# Mutating a nanobody against bacterial thioredoxin

The target is a bacterial thioredoxin, a small redox protein with a WCGPC active-site motif. The binder is a 118-residue nanobody directed at the surface around that motif.

Target sequence: MGQLTQITDAVFETEISGDTPVLVDFWAEWCGPCRMVAPVLEQIAVEQSGRIRIVKLNVDENQHTPMHFGVTGIPTMILFKDGQMVERIVGFLPKPQLLKRLEPHLPAVEATEAARKTA

Starting nanobody: QVKLEESGGGLVQAGGSLRLSCAASGRTSSIKAMGWFRQTPGKERELVAAISWISGFTHYADSVKGRFTISRDNAKSTVYLQMNSLKPEDTAVYYCAAELRGEPWEYWGPGTQVTVSS

Folding the sequences together gives this model.
């Protein structure tokens, strides 16, 4: 439950093309602050299930996508809506501040009612 | 298996610049990342900057963004920290560190003192 899906360059465009906004977390194993971001994102993924998808992309293994979007430093998170970047967050943010950046782009609260039924 | 040696520390006036170097020797082909940490007396070491040996992606602490630049020369197994616009708060012992497979930041240099006078 607490593990976010890891995606690759090969599936990136498919992953961001759905109706639900997708937050992509650009990370690497050597990046301690990236590891601090992960539990915050896991909490948001559970709490906001149905309103947002959250996925991770390892920049050491997948260099094309971050280069295309001008990502050179990590952690960086990019929110995609309808295949378009609508928000870029560089560096660690605490959960409340991160939600404040994301909330304007998420669908209405009805999706949250569905999420509360999960185990 | 990996030995790290820092150089380039010293005394500099506020607003000045220093360039630190860290040369790695031994089994350097296994290095995944290198970085710089700093420590003031009575405080824990803090990560200043890191760079992937694989991809070149970087991380910077908020306190140094825009002033410090980390870079690498894989052929020389060397990482650099260019420190510009130095402040008295940057005064610390600076340690080079390397991450290989397994343990994060397993290897450390002996450290080099950087002192920034006001």

The site includes target E29, W30, P33 and R35 around the motif, a patch formed by V59, D60 and Q63, and the loop from V71 to P75. Numbering runs sequentially along each chain rather than following an antibody scheme.

All structures here are computer models, and the effects on binding are predicted from them, not measured. Each variant is compared with the template, meaning the best design so far, which is initially the starting nanobody.

## S52→Y + S55→P

Both serines sit in CDR2 and hydrogen-bond to target D60. S52 also rests against target W30, and S55 against target Q63. The pair is predicted to be strongly deleterious and is discarded.

No reliable binding pose emerges. Tyrosine may be too large for the space and proline cannot donate a hydrogen bond, so either could be responsible.

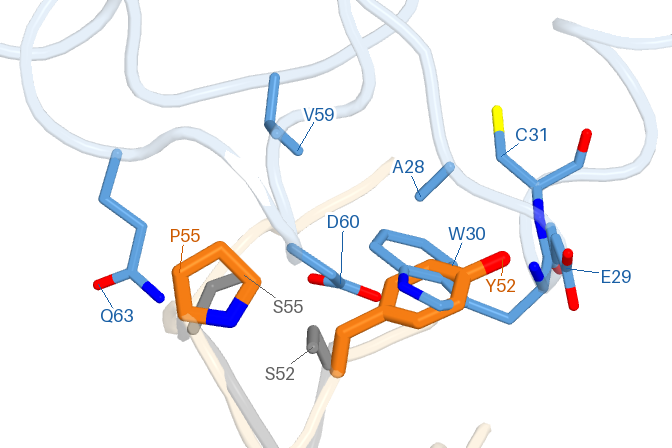
S52→Y + S55→P laid onto the template's pose near W30, D60 and Q63, with old side chains gray, new ones orange and target residues blue. Throughout, dashed lines are the polar contacts of just the one model drawn; only those that persist from model to model count as bonds in the text.

## S55→D

Here S55 alone changes, replacing the hydroxyl that bonds to target D60 beside Q63. The prediction is strongly deleterious, so serine stays.

The model cannot place this variant with confidence. Aspartate would face the target's carboxylate with another negative charge and no donor, which probably adds repulsion to the loss of the bond.

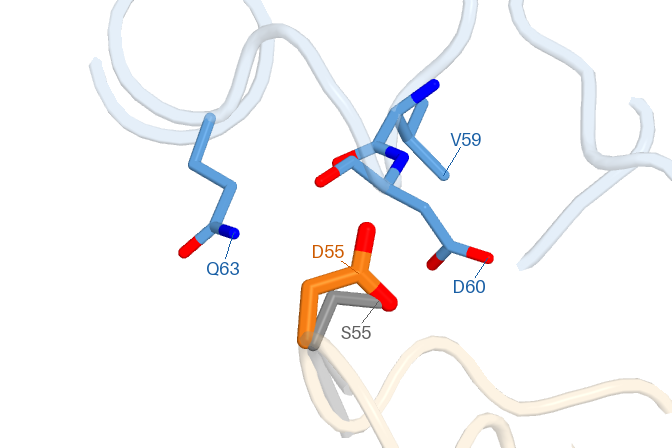
S55→D laid onto the template's pose near target V59, D60 and Q63.

## A33→L + T58→L

A33 in CDR1 lies against target W30, while the backbone of T58 in CDR2 hydrogen-bonds to that of target T72 and I74. Together, the leucines are predicted to be highly deleterious, and neither is kept.

The pose becomes uncertain. Leucine may crowd the tryptophan where a methyl group fitted, but a cost at position 58 cannot be excluded.

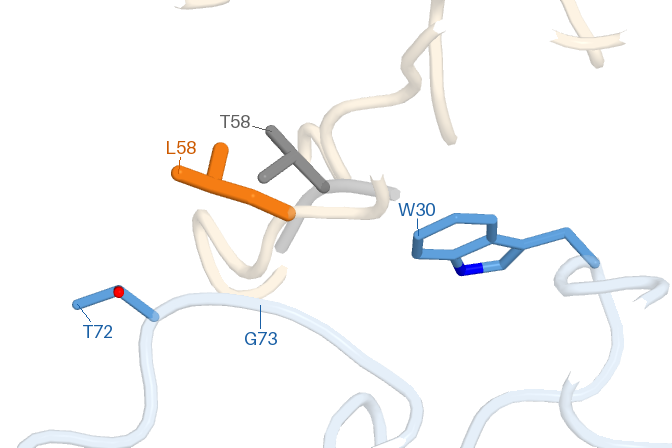
T58→L near target W30, T72 and G73.

## H59→F + P104→D

H59 in CDR2 touches target P33 and hydrogen-bonds to the backbone of target I74. P104 in CDR3 only grazes target R35. This combination is predicted to be beneficial and becomes the template.

F59 gives up the hydrogen bond and lies against both P33 and P75 of the target, while D104 has no persistent contact. Proline rings make good partners for a nonpolar side chain, which may explain the gain, although the contribution of D104 is not separated out.

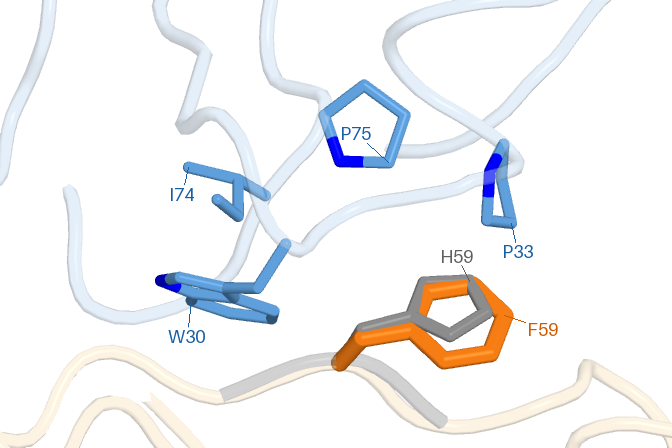
H59→F among target W30, P33, I74 and P75.

## S55→L

Leucine replaces the serine that bonds to target D60 and touches Q63. The effect is predicted to be strongly deleterious, leaving the template unchanged.

There is no trustworthy pose to inspect. A bulky hydrocarbon would probably shield the target's carboxylate from water without offering it a hydrogen bond.

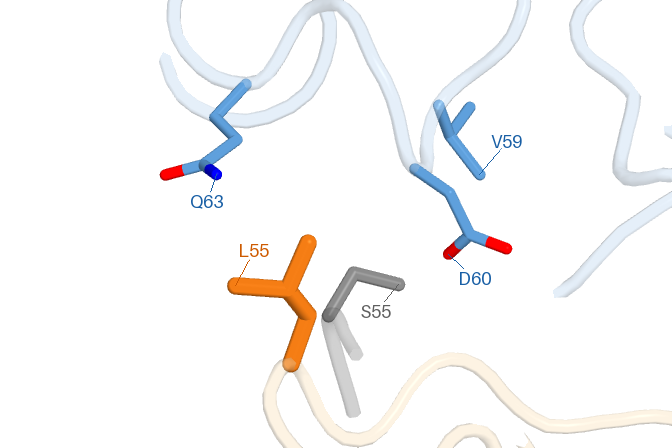
S55→L beside target V59, D60 and Q63.

## S55→N + F57→D

S55 is the partner of target D60 and Q63, and F57, also in CDR2, covers target V59, P66, V71 and T72. The variant is dropped after a severely deleterious prediction.

Its binding mode is unresolved. Asparagine can donate a hydrogen bond but has a different reach from serine, and aspartate puts a charge on a largely nonpolar patch. Both are plausible problems.

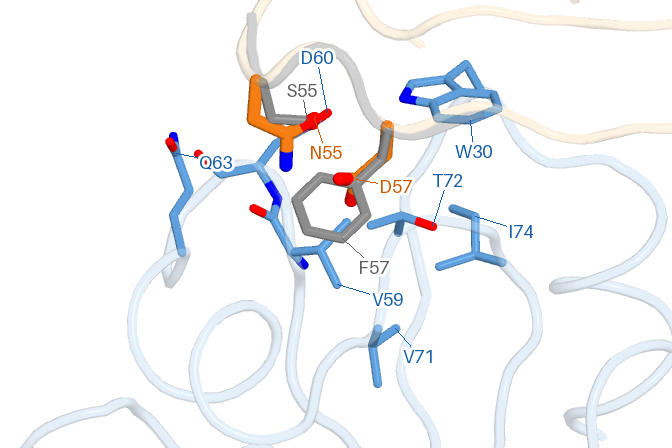
S55→N + F57→D laid onto the template's pose near target V59, D60, Q63, V71 and T72.

## S52→T + E99→D

S52 bonds to target D60 and touches target W30, which E99 in CDR3 also contacts. Conservative as they are, these mutations are predicted to be strongly deleterious and are not retained.

No convincing pose is found. Threonine's extra methyl might not fit beside the tryptophan, or aspartate might hold its charge in an awkward place.

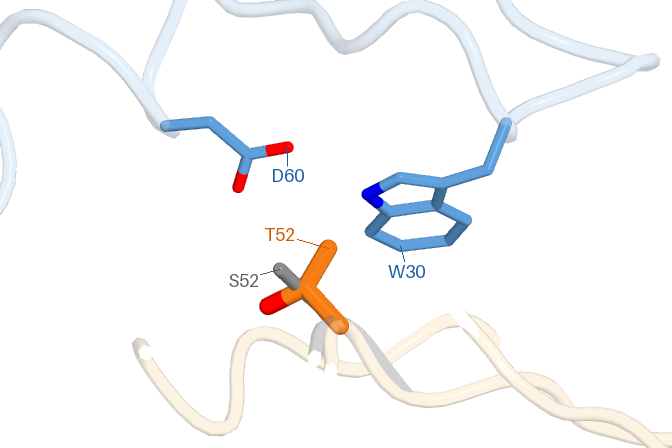
S52→T laid onto the template's pose beside target W30 and D60.

## E99→T

This variant changes only E99, the CDR3 glutamate lying against target W30. Threonine is predicted to be beneficial here and joins the template.

T99 itself makes only marginal contact with the tryptophan. However, binder F59 now reaches W30, and binder G102 forms a backbone-to-backbone hydrogen bond with it. Removing a long, charged side chain probably lets CDR3 settle closer, so the gain seems to come through neighboring residues.

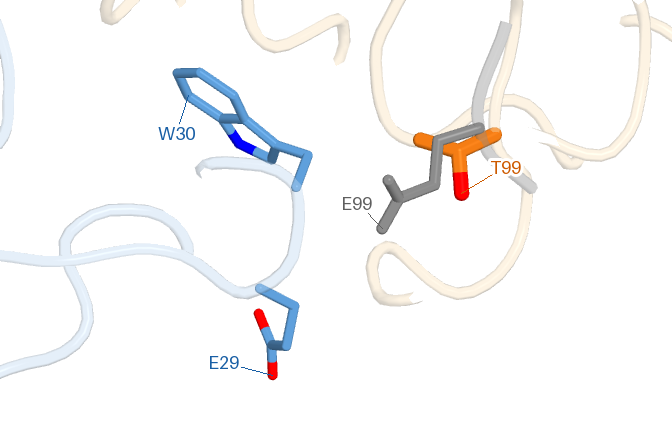
E99→T near target E29 and W30.

## T58→S

T58 pairs with target T72 and I74 through its backbone, and serine removes just a side-chain methyl. That is predicted to be deleterious, so the template keeps threonine.

The same backbone bonds remain, and the contacts do not explain the loss. One possibility is that threonine favors an extended backbone more than serine does.

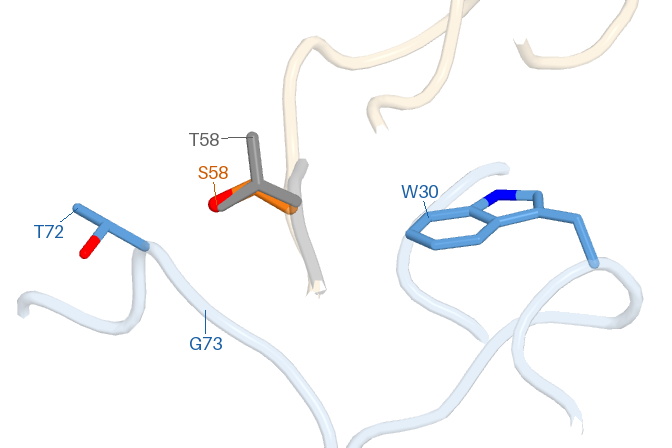
T58→S near target W30, T72 and G73.

## S55→R

A positively charged side chain replaces the serine that bonds to target D60 and touches Q63. The predicted effect is deleterious, and arginine is not adopted.

R55 touches Q63 but forms no salt bridge with D60. Binder S52 and I54 also lose their contacts with D60, suggesting that the long side chain displaces this part of CDR2. As with the other replacements at 55, the likely lesson is that D60 needs a small donor at close range.

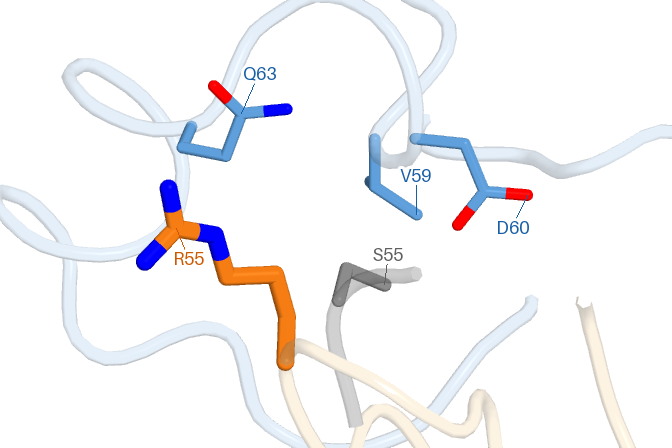
S55→R beside target V59, D60 and Q63.

## F57→V

The ring of F57 spans target V59, P66, V71 and T72. Shrinking it to valine is predicted to be beneficial, and this variant becomes the template.

V57 keeps the contact with target V59 and exchanges the others for G73 and I74. A compact hydrophobic side chain probably fits closer to the loop that binder T58 pairs with. Valine's preference for an extended backbone may help too.

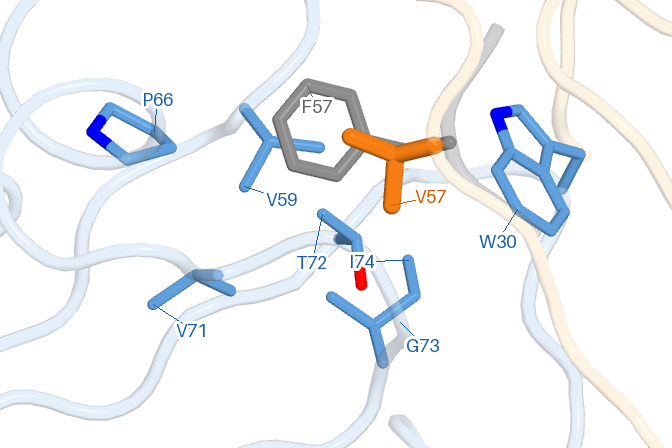
F57→V among target V59, P66, V71, T72, G73 and I74.

## V57→I + R101→K

V57 sits against target V59, G73 and I74, whereas R101 in CDR3 has no lasting target contact. The pair comes out neutral in the prediction, so the template stands.

I57 preserves valine's contacts and adds target T72, and K101 remains uninvolved. The patch appears to accept either branched hydrophobic residue, with no evident reward for the extra carbon.

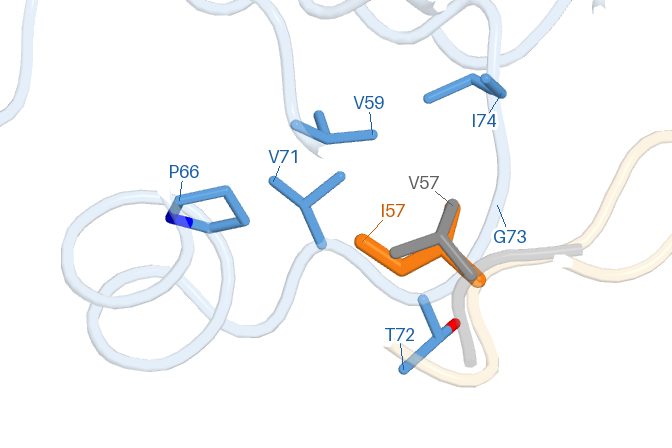
V57→I among target V59, T72, G73 and I74.

## T58→W + E103→R

T58 hydrogen-bonds to the backbone of target T72 and I74, and E103 in CDR3 brushes target E29 and R35. Despite the changes in size and charge, the variant is predicted to be neutral and is not carried forward.

W58 preserves the hydrogen bonds and leans on target T72 and G73, so there seems to be room for a large side chain. R103 forms a salt bridge with target E29 but also approaches the positive R35. Attraction and repulsion may cancel, though effects at the two mutated positions could also offset each other.

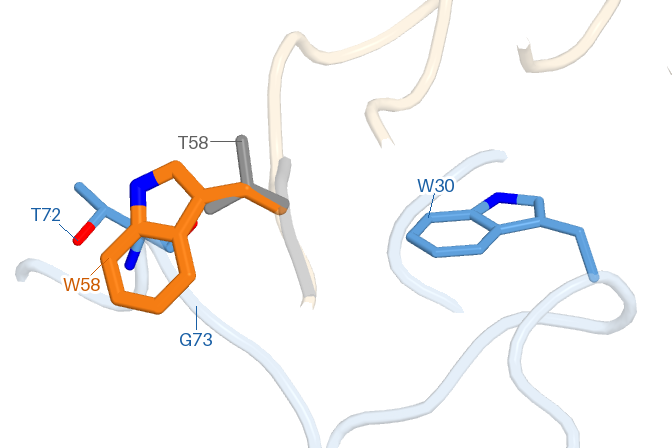
T58→W near target W30, T72 and G73.

## A50→I + W105→Y

A50 in CDR2 and W105 in CDR3 both contact target W30. Changing them together is predicted to be beneficial, and both mutations enter the template.

I50 sets a larger hydrophobic surface against the tryptophan, and Y105 hydrogen-bonds to its backbone. Within the binder, V57 now reaches W30 and F59 no longer does, while framework L47 gains contact with target P33. Better packing and the new bond are both reasonable explanations, and neither mutation can take sole credit.

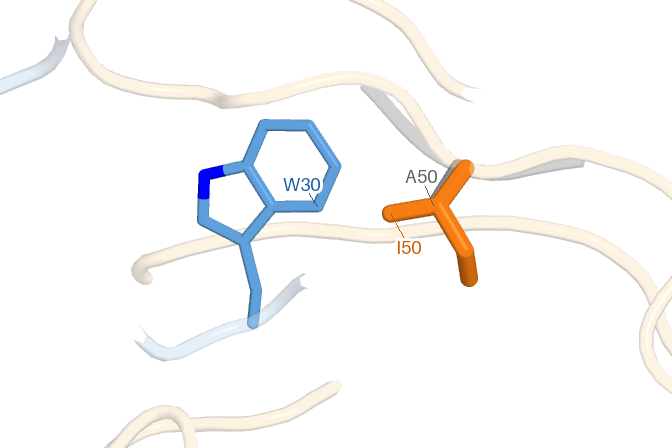
A50→I beside target W30.

## V57→F + F59→H

These mutations restore the starting residues. In the template, V57 touches target W30, V59, G73 and I74, and F59 touches target P33 and P75. The reversion is predicted to be deleterious, so V57 and F59 stay.

F57 shifts from G73 and I74 back to P66, V71 and T72. H59 recovers its bond to the I74 backbone but loses P75, and binder L47 loses P33. Close nonpolar packing along this target loop seems to be worth more than the restored hydrogen bond.

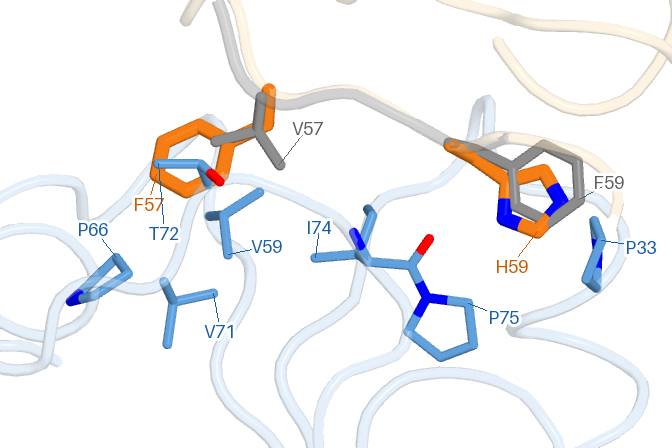
V57→F + F59→H near target P33, V59, P66, V71, T72, I74 and P75.

## Y105→H

Y105 hydrogen-bonds to the backbone of target W30. Histidine in its place is predicted to be strongly deleterious and is set aside.

H105 makes no stable target contact, and binder G102 also loses its backbone bond to W30. A salt bridge from binder K32 to target E29 appears but does not compensate. The shorter ring probably cannot reach the target, leaving CDR3 less well anchored.

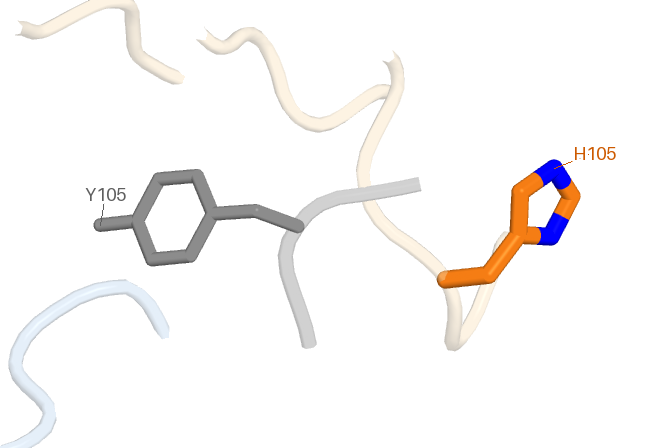
Y105→H with the old binder laid onto the new pose, where no target residue is close enough to be drawn.

## I54→T + Y105→K

I54 in CDR2 rests on target D60, and Y105 bonds to the backbone of target W30. Prediction makes this pair highly deleterious, and the template is retained.

The model settles on no dependable pose. Flexible lysine may be a poor substitute for tyrosine's rigid ring, but the cost of shortening I54 cannot be separated from that.

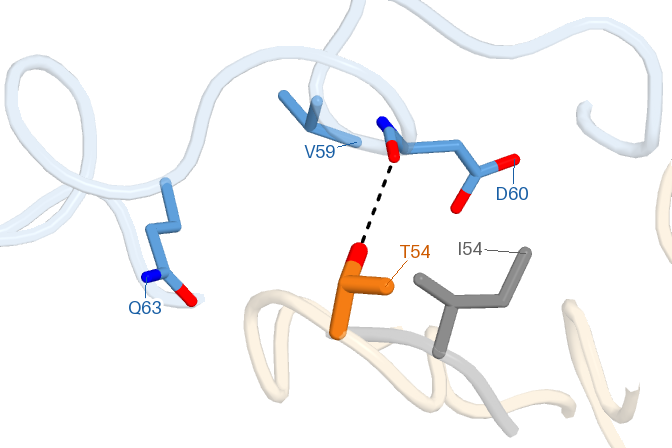
I54→T near target V59, D60 and Q63.

## T99→Y + Y105→T

This variant swaps two CDR3 residues: T99, which skims target W30, and Y105, which bonds to its backbone. The exchange is predicted to be strongly deleterious and goes no further.

Y99 does lie against W30, but T105 has no consistent target contact. As with Y105→H, binder G102 loses its bond to W30 and binder K32 pairs with target E29. Binder S55 also loses its packing against target Q63. The repeated pattern suggests that Y105 helps hold CDR3 in place, although bulk at 99 may add to the damage.

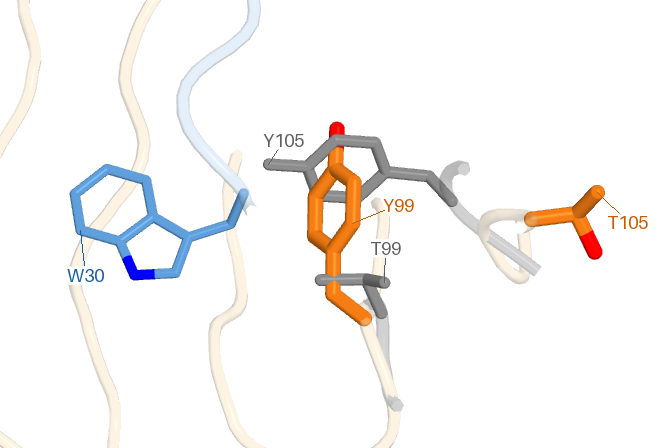
T99→Y + Y105→T near target W30.

## F59→L

F59 lies against target P33 and P75. Replacing its ring with leucine is predicted to be neutral, so phenylalanine remains.

L59 keeps P33 and trades P75 for target W30 and C31, while binder L47 loses contact with P33. This position appears to need a hydrophobic side chain, but not necessarily an aromatic one.

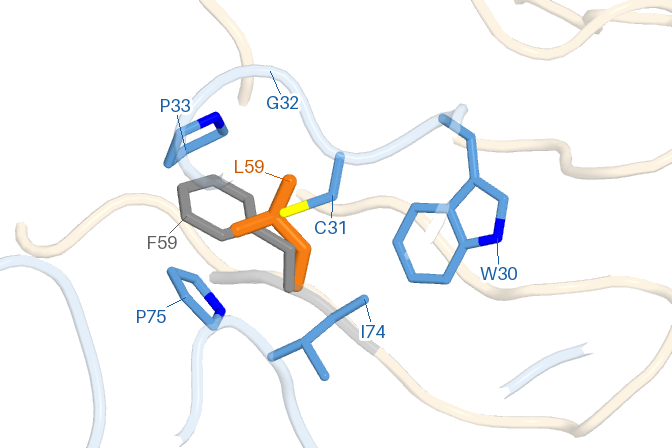
F59→L among target W30, C31, P33 and P75.

## The best design

The best design overall carries A50→I + F57→V + H59→F + E99→T + P104→D + W105→Y. Relative to the starting nanobody, this set is predicted to be strongly beneficial, and its interface is modelled with confidence.

Final sequence: QVKLEESGGGLVQAGGSLRLSCAASGRTSSIKAMGWFRQTPGKERELVAIISWISGVTFYADSVKGRFTISRDNAKSTVYLQMNSLKPEDTAVYYCAATLRGEDYEYWGPGTQVTVSS

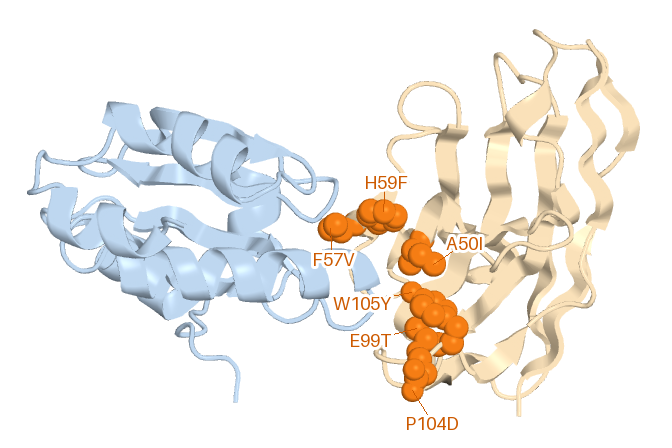
The final complex, with the target pale blue, the binder pale orange and side chains that differ from the start shown as orange spheres.

## What this thioredoxin wants from a binder

The predictions favor a binder that closely surrounds target W30. Binder A33, I50, S52 and V57 pack against it, while G102 and Y105 hydrogen-bond to its backbone. Threonine is preferred to glutamate at 99, and every variant that replaces Y105 fares much worse.

At target D60, the models favor small hydroxyl donors at binder positions 52 and 55, with I54 packed alongside. Serine 55 is the clearest requirement, since acidic, hydrophobic and basic replacements are each predicted to be deleterious on their own. S52 and A33 also look safest left small, although they change only in paired mutations.

Along target T72 to P75, the favored arrangement is backbone pairing through binder position 58, where threonine does better than serine and tryptophan appears tolerated. It is flanked by hydrophobic residues: valine or isoleucine at 57, and phenylalanine or leucine at 59 against target P33.

The things to avoid are bulk or charge at 55, a return to the large ring at 57, and giving up the CDR3 bonds to W30. No variant that gains a salt bridge to target E29 improves on its template, so the predictions favor close fit and well-placed hydrogen bonds over added charge pairs.